Variants of an antibody Fv modelled against NusB

The target was the transcription antitermination protein NusB from Neisseriaceae.

Target sequence: MKTPRRRAREFAVQALYQAALNQAGAPETAKNIRESQDFAKADDALFTALFFGAANKQSEYMQIIRPLLDRDEKDVNPVERAVLLMACHELSAMPETPYPVIINEAIEVTKTFGGTDSHKFINGILDKLAAQLRPNDPKRS

Starting Fv, with VH and VL each numbered sequentially: VH: QITLKESGPTLVKPTQTLTLTCTVSGFSLTKNQVHWIRQPPGKALEWLGVIDDAGYKNYNAAFMSRLTITKDNSKNQVVLTMNNMDPVDTATYYCARSKLLRPRFDYWGQGTLVTVSS VL: DIQMTQSPSSLSASVGDRVTITCKASQDIDDDVAWYQQKPGKAPKLLIYDADTRFTGVPDRFSGSGYGTDFTFTISSLQPEDIATYFCQQTKELPLTFGQGTKLEIK

Modelled complex:
């Protein structure tokens, strides 16, 4: 069964994408997401933590992400950017979630609407990010 | 009212390039995604690819070497180009709409039959 | 790629009958399934998404269920206007893939 937490991550990526594309504020974007028919099945607390956490610290997280990119930042599509911001926030601020779970969930969200190889790009960046942000966590198996 | 309509040639010779245009109405291409799907006679539907709200593309690996999807937001048009057509590419070609992370197709075009024969 | 295997390929039923169509995914796809109706010569129409959620305006005689690999689409009381081909689609990952369809006829 798709978990409420996976749904929350999907909605967080959608919210980050929509806020960037529509230049809407985070509270307005979250309100629109929560009013959708399918939101009731999602973990609202996790959605809130991921979306607002990533949105409020975008500049800080992009400073961490940018040196790890294998391409120009402008060539990172908006879905990929949203996934990287969400995962960077979770790696940075939510130590109770193991980094392999964070990476796996980010890859799963990316498979639906990333580019043909977006999940490989995401995996490569997040492996580097986890090494930097979670040096004392157990190794990914 | 939301509509999509495919237009282009109905007969193409082998090795030629197919160009189909999907003209949309009632929604903005900057807030929605458009997919191309085809159905060979008597066979299952095949997803070809998508162009998203921001203009990024994803193609089915089986077709990506000869497939290009582009759009013009101001003309409400999404264009499929498929090179090196073969008789096995004979199918009804559809365009369809979805939202981001919601890859279900809430509105479809009527489809256009493209026959590839010499 | 995720294969969707649909059964039966065709079905004949009477007005008022309960009609059931199944789809099996080649791997776990959670509840990421949509169902479509396509009448002859017309565009497909979305009926069900997320396995069990009716799309806006869809009559309540249409329903869906399932999780993982096995999915069911049901028409609780068949109406004359329900003559169509019905097909499932997985919405879990690219490339998006479809069942081969079930042609429904009224006998």
């Amino acid at each position: 069964m798709k978990t409420p937490r996976r749904r929350a991550r999907e909605f967080a990526v959608q919210a980050l994408y929509q806020a960037a594309l529509n230049q809407a504020g985070a509270p307005e974007t979250a309100k629109n997401i929560r009013e959708s028919q399918d939101f009731a099945k999602a973990d609202d607390a996790l959605f809130t933590a991921l979306f607002f956490g990533a949105a409020n610290k975008q500049s800080e997280y992009m400073q961490i992400i940018r040196p790890l990119l294998d391409r120009d930042e402008k060539d990172v599509n908006p879905v990929e950017r949203a996934v990287l911001l969400m995962a960077c926030h979770e790696l940075s601020a939510m130590p109770e979630t193991p980094y392999p779970v964070i990476i796996n969930e980010a890859i799963e969200v990316t498979k639906t609407f990333g580019g043909t190889d977006s999940h490989k790009f995401i995996n490569g960046i997040l492996d580097k990010l986890a090494a930097q942000l979670r040096p004392n966590d157990p190794k990914r198996s | 009212q939301i509509t999509l309509k495919e237009s282009g040639p109905t007969l193409v010779k082998p090795t030629q390039t197919l160009t189909l245009t999907c003209t949309v109405s009632g929604f903005s291409l900057t807030k929605n995604q458009v997919h191309w799907i085809r159905q060979p006679p008597g066979k299952a539907l095949e997803w070809l690819g998508v162009i998203d709200d921001a203009g990024y593309k994803n193609y089915n690996a089986a077709f990506m070497s000869r497939l290009t999807i582009t759009k013009d937001n101001s003309k409400n048009q999404v264009v499929l180009t498929m090179n090196n057509m073969d008789p096995v590419d004979t199918a009804t070609y559809y365009c369809a709409r979805s939202k981001l992370l919601r890859p279900r197709f809430d509105y479809w075009g009527q489809g256009t039959l493209v026959t590839v024969s010499s | 790629d995720i294969q969707m295997t649909q059964s039966p390929s065709s079905l004949s039923a009477s007005v008022g009958d309960r009609v059931t169509i199944t789809c099996k995914a080649s791997q776990d796809i959670d509840d990421d399934v949509a169902w479509y109706q396509q009448k002859p010569g017309k565009a497909p129409k979305l009926l069900i998404y997320d396995a069990d959620t009716r799309f806006t305006g869809v009559p309540d005689r249409f329903s869906g269920s399932g999780y993982g690999t096995d999915f069911t689409f049901t028409i609780s009381s068949l109406q004359p206007e329900d003559i169509a081909t019905y097909f499932c689609q997985q919405t879990k990952e690219l490339p998006l893939t479809f069942g081969q369809g079930t042609k429904l006829e009224i006998k």

All structures and outcomes were computed predictions, and nothing was measured in a laboratory.

Step 1 applied VH p.Tyr56Arg + p.Pro103Leu to the starting design. Tyr56, in CDR-H2, had rested against target Asn77 and Pro78, while Pro103, in CDR-H3, had only grazed target Thr112. Predicted affinity was far lower, and the starting design remained the running best. The variant could not be placed reliably on NusB, so its contacts were unknown. Exchanging an aromatic ring for a flexible, charged side chain may have cost packing against the target loop, but this step alone could not separate the two swaps.

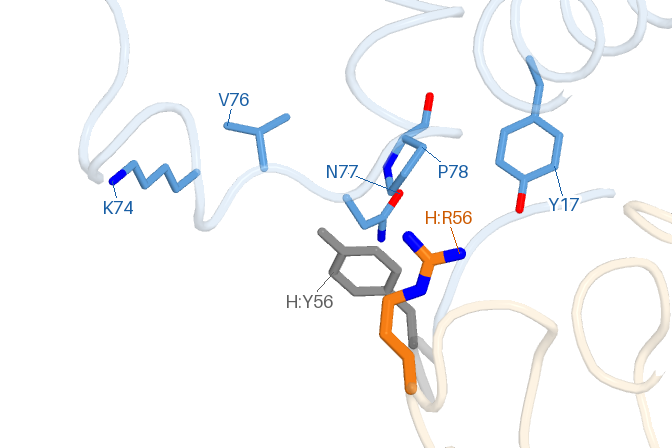
VH p.Tyr56Arg near target Tyr17, Asn77 and Pro78, with the old side chain in gray, the new one in orange and target residues in blue. Only one of the repeated predictions is pictured each time, with dashes for its possible hydrogen bonds; some don't hold up in repeat predictions, and the text doesn't count them.

Step 2 was VH p.Leu101Tyr in CDR-H3, where the leucine had nestled against target Val13, Gln14 and Phe113. The swap was predicted to weaken binding and was dropped. No dependable model of the complex emerged. This largely nonpolar patch on the target helices may have had too little room for a longer, rigid ring with a polar tip.

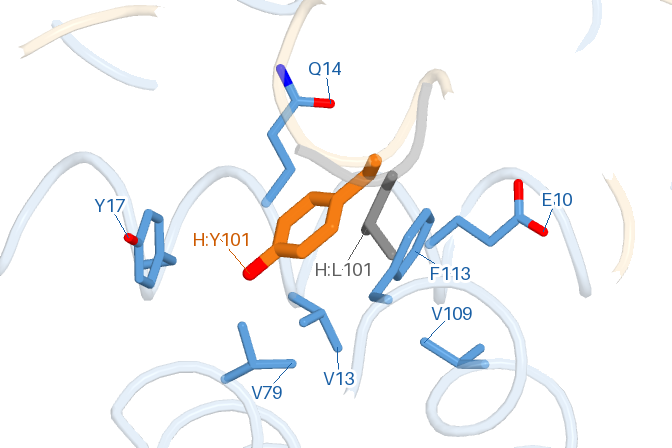
VH p.Leu101Tyr with target Val13, Gln14, Tyr17, Val79 and Phe113.

In step 3, VL p.Glu93Ser replaced a CDR-L3 glutamate that had made only glancing contact with target Lys111. Predicted affinity was essentially unchanged, and the swap was not kept. The serine lay against Lys111, and the backbone of VH Asp53 and Ala54 gained hydrogen bonds to target Tyr17, while VH Arg102 lost its hydrogen bond to target Gln14. The glutamate's charge apparently contributed little, despite the nearby lysine.

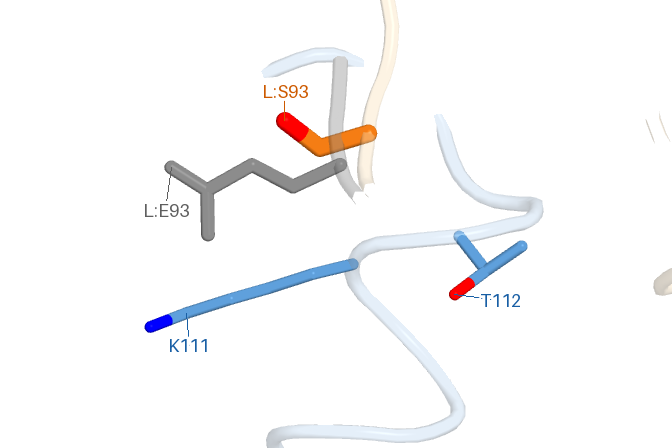
VL p.Glu93Ser beside target Lys111 and Thr112.

Step 4 made VH p.Pro103Leu alone, at the proline that had brushed target Thr112. The variant came out level in the prediction, leaving the running best in place. Both the new leucine and VH Leu101 packed against Thr112, so added nonpolar contact there seemed to offer little. Because this swap was tolerated alone, the large loss in step 1 probably arose from VH p.Tyr56Arg.

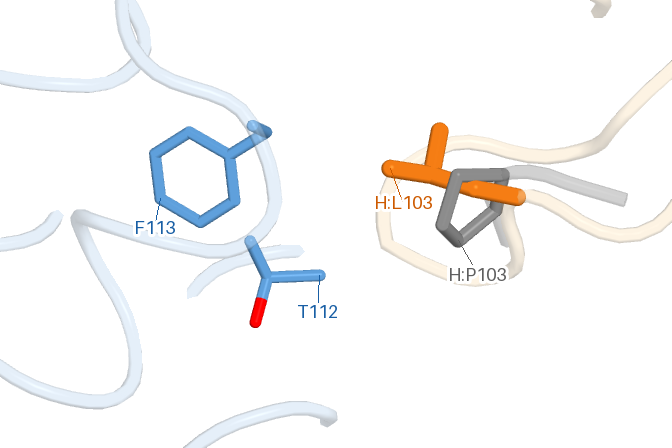
VH p.Pro103Leu beside target Thr112 and Phe113.

Step 5 combined VH p.Tyr56Leu + p.Ser98Tyr. Tyr56 had covered target Asn77 and Pro78, whereas Ser98, in CDR-H3, had made no consistent contact with NusB. The variant was predicted to bind far more weakly and was discarded. Its position on the target was uncertain. Leucine may have been a poor substitute for a flat ring lying against proline, or a bulky residue at position 98 may have distorted CDR-H3. Neither swap was isolated, although both variants lacking Tyr56 had fallen far behind.

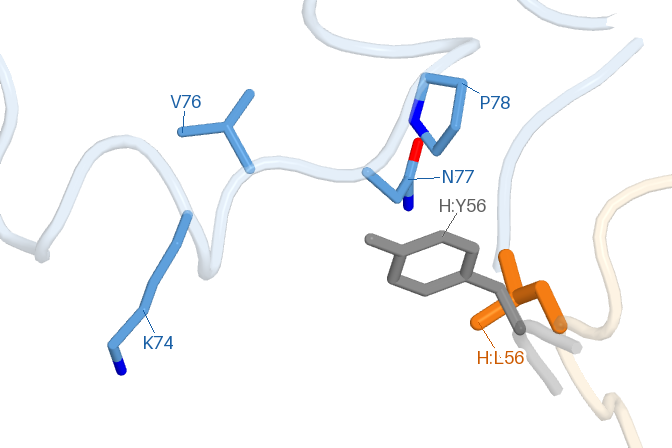
VH p.Tyr56Leu with target Lys74, Val76, Asn77 and Pro78.

Step 6 reversed a CDR-H3 charge with VH p.Arg102Glu. On the target, the arginine had leaned on Phe11, hydrogen-bonded to Gln14 and formed a salt bridge with Asp38. This variant came out behind in the prediction, and arginine stayed. The glutamate retained only a faint contact with Gln14. Besides giving up those interactions, it brought a negative charge toward target Asp38 and Glu10, which probably repelled it.

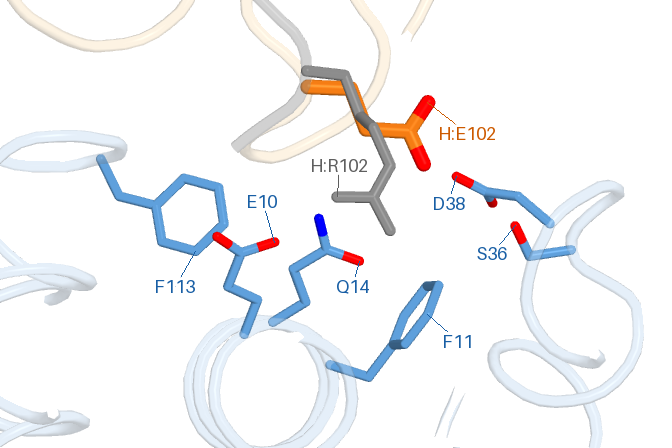
VH p.Arg102Glu with target Glu10, Phe11, Gln14 and Asp38.

Step 7, VL p.Asp31Gly, removed a CDR-L1 side chain that had formed a salt bridge with target Arg7. Predicted affinity hardly moved, and the running best kept its aspartate. Glycine made no lasting target contact. Elsewhere, VH Leu100 gained packing with target Gln14, and VH Asp53 lost it with target Leu21. The salt bridge appeared dispensable, perhaps because ion pairs exposed to water often yield little net energy.

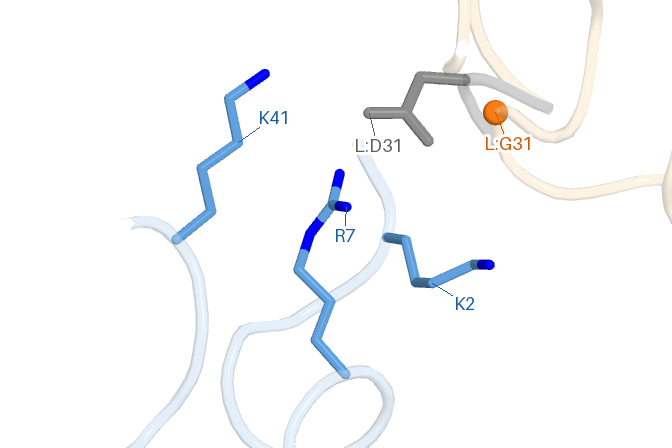
VL p.Asp31Gly near target Lys2, Arg7 and Lys41.

In step 8, VH p.Asn58Ser shortened a CDR-H2 residue that had skimmed target Gly114, Gly115 and Thr116. The variant was predicted to bind about as tightly as the running best and was not carried forward. The serine hydrogen-bonded to the backbone of Gly114, a bond that may only have repaid the cost of displacing water.

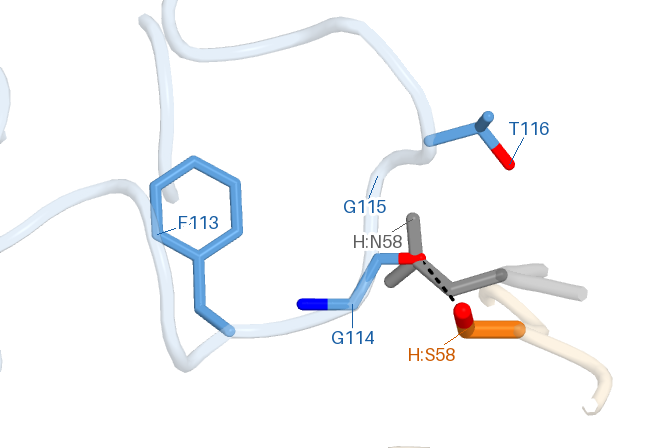
VH p.Asn58Ser beside target Phe113, Gly114, Gly115 and Thr116.

Step 9 introduced VH p.Arg102Leu at the arginine that had engaged target Phe11, Gln14 and Asp38. The prediction showed no appreciable change, and the swap was set aside. Leucine packed against Gln14, while VH Leu101 reached target Val79 and VL Thr56 gained a hydrogen bond to target Gln37. Together with step 6, this suggested that the arginine's polar contacts were replaceable and that glutamate had suffered mainly from its negative charge.

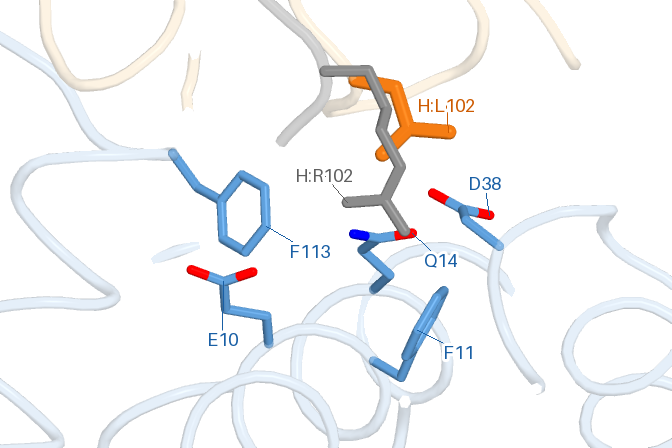
VH p.Arg102Leu with target Phe11, Gln14, Asp38 and Phe113.

Step 10 was VH p.Asp52Glu, at a CDR-H2 aspartate with no persistent target contact. Predicted affinity was higher, and the variant became the running best. The glutamate itself just reached target Tyr17. Around it, VH Thr30 gained a hydrogen bond to target Asn22, the VH Leu100 backbone bonded to target Gln14, and VH Leu101 packed against target Val79 instead of Gln14. VH Asp53 lost its packing with Tyr17. The extra methylene preserved the charge and may have let the VH loops settle differently, since the direct contact seemed too slight to explain the gain.

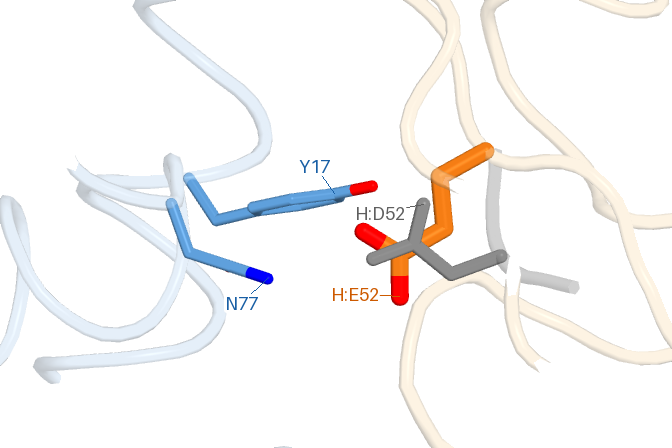
VH p.Asp52Glu near target Tyr17 and Asn77.

On that background, step 11 made VH p.Asp53Lys at the adjacent CDR-H2 residue, which had lain against target Leu21. The swap was predicted to weaken binding and was not retained. Lysine still touched Leu21, and VH Leu101 regained target Gln14, but the hydrogen bonds from VH Thr30 and Leu100 acquired in step 10 disappeared. The longer, oppositely charged side chain may have undone that loop arrangement.

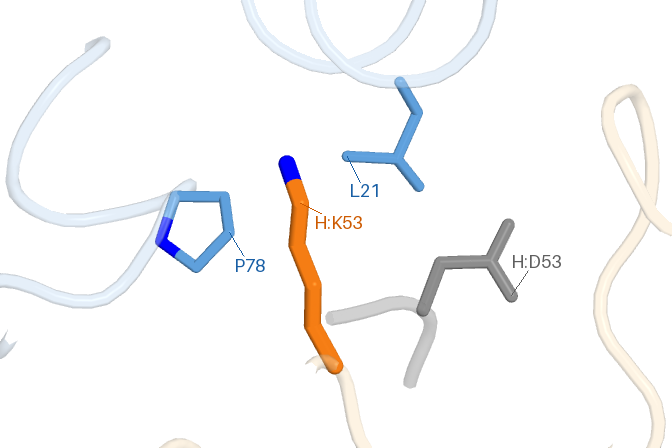
VH p.Asp53Lys beside target Leu21 and Pro78.

Step 12 paired VL p.Asp31Tyr + p.Glu93Ser. Asp31 had been salt-bridged to target Arg7, and Glu93 had lightly touched target Lys111. Predicted affinity was lower, so the running best stood. The tyrosine lay against target Met1 and Lys2 and hydrogen-bonded to the Met1 backbone, while the serine grazed target Lys111 and Thr112. VL Asp30 lost its packing with Lys2, and CDR-H3 contacts shifted. Serine at 93 and glycine at 31 had each been tolerated in the starting design, which made the tyrosine's bulk a likelier cause than the missing salt bridge, although it was never tested alone.

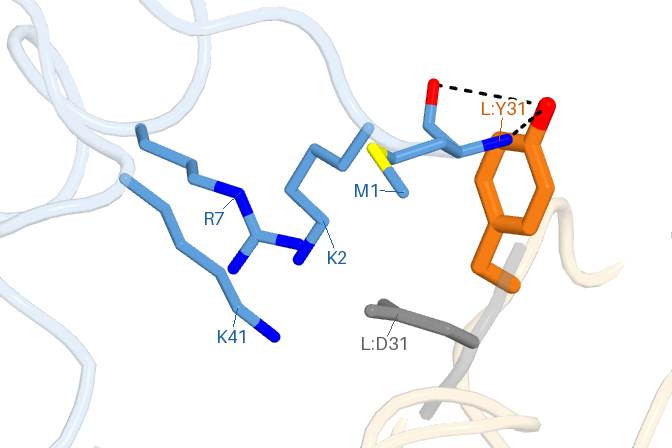
VL p.Asp31Tyr with target Met1, Lys2, Arg7 and Lys41.

Step 13 joined VH p.Leu100Ser + VL p.Leu94Lys. Leu100, in CDR-H3, had packed against target Tyr17, Gln18 and Leu21 and bonded through its backbone to target Gln14. Leu94, in CDR-L3, had scarcely reached target Gly114. The pair came out ahead in the prediction, and both swaps entered the running best. Ser100 hydrogen-bonded to Gln18 and rested against Gln14, while Lys94 donated hydrogen bonds to the backbone of target Thr112 and Gly114. VH Asp53 gained packing and a hydrogen bond with Tyr17, although VH Thr30 lost its bond to target Asn22. Each swap put a hydrogen-bonding group beside polar target atoms, a plausible source of the gain, but their shares could not be separated.

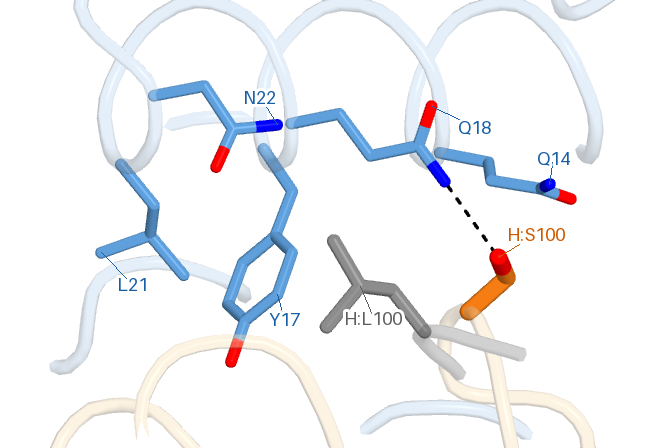
VH p.Leu100Ser with target Gln14, Tyr17, Gln18 and Leu21.

Step 14 made VH p.Pro103Asn in CDR-H3, where the proline by then sat against target Thr112. The variant was predicted to bind more tightly and became the running best. Asparagine hydrogen-bonded to the Thr112 backbone, and VH Thr30 formed hydrogen bonds with target Gln18 and Asn22. Some contacts lapsed, including the hydrogen bond from VH Asp53 to target Tyr17. Since leucine at this position had added packing without benefit in the starting design, the gain probably reflected the amide's ability to donate a hydrogen bond, perhaps helped by resettling of the loops.

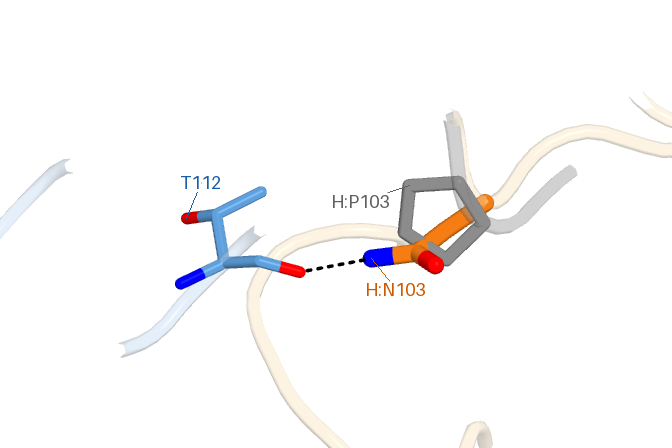
VH p.Pro103Asn beside target Thr112.

The best design overall came from step 14 and carried VH p.Asp52Glu + p.Leu100Ser + p.Pro103Asn with VL p.Leu94Lys. Its predicted affinity was far higher than that of the starting design, and its interface was modelled with confidence.

Final sequence: VH: QITLKESGPTLVKPTQTLTLTCTVSGFSLTKNQVHWIRQPPGKALEWLGVIEDAGYKNYNAAFMSRLTITKDNSKNQVVLTMNNMDPVDTATYYCARSKSLRNRFDYWGQGTLVTVSS VL: DIQMTQSPSSLSASVGDRVTITCKASQDIDDDVAWYQQKPGKAPKLLIYDADTRFTGVPDRFSGSGYGTDFTFTISSLQPEDIATYFCQQTKEKPLTFGQGTKLEIK

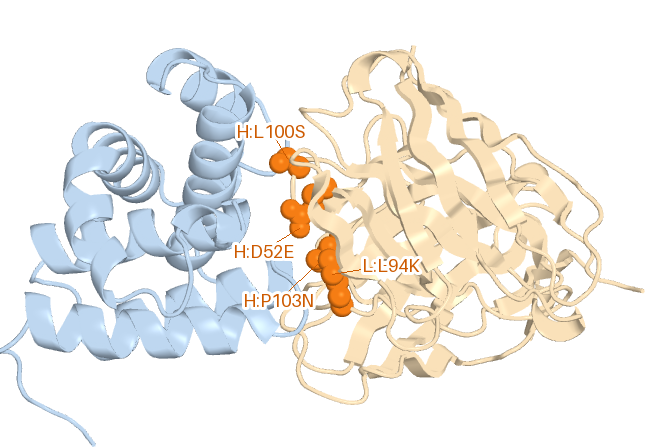
The whole final complex, with NusB in pale blue, the Fv in pale orange and the side chains that differ from the start as orange spheres.

Taken together, the predictions favored closely fitted packing surrounded by hydrogen bonds. The packing appeared to depend on an aromatic ring at VH 56, against target Asn77 and Pro78, and a medium-sized aliphatic residue at VH 101, which ended among target Tyr17, Val79 and Phe113. Along the target helix bearing Gln14, Tyr17, Gln18 and Asn22, the favored design presented polar residues: VH Thr30, Glu52, Asp53 and Ser100. The target backbone at Thr112 and Gly114 was met by hydrogen-bond donors, VH Asn103 and VL Lys94, though Lys94 and Ser100 were assessed only together.

Complementary charges completed the modelled interface. VL Asp30, Asp31, Asp32, Asp50 and Asp52 faced the target's basic residues Lys2, Arg6, Arg7 and Lys41, while VH Arg102, VH Arg104 and VL Lys92 paired with target Glu10, Asp38 and Glu108, respectively. The salt bridges from VL 31 and VH 102 had each appeared expendable. The predictions favored avoiding an acid at VH 102, lysine at VH 53 and tyrosine at VH 101 and, on the less direct evidence of paired swaps, keeping the ring at VH 56 and leaving VL 31 small.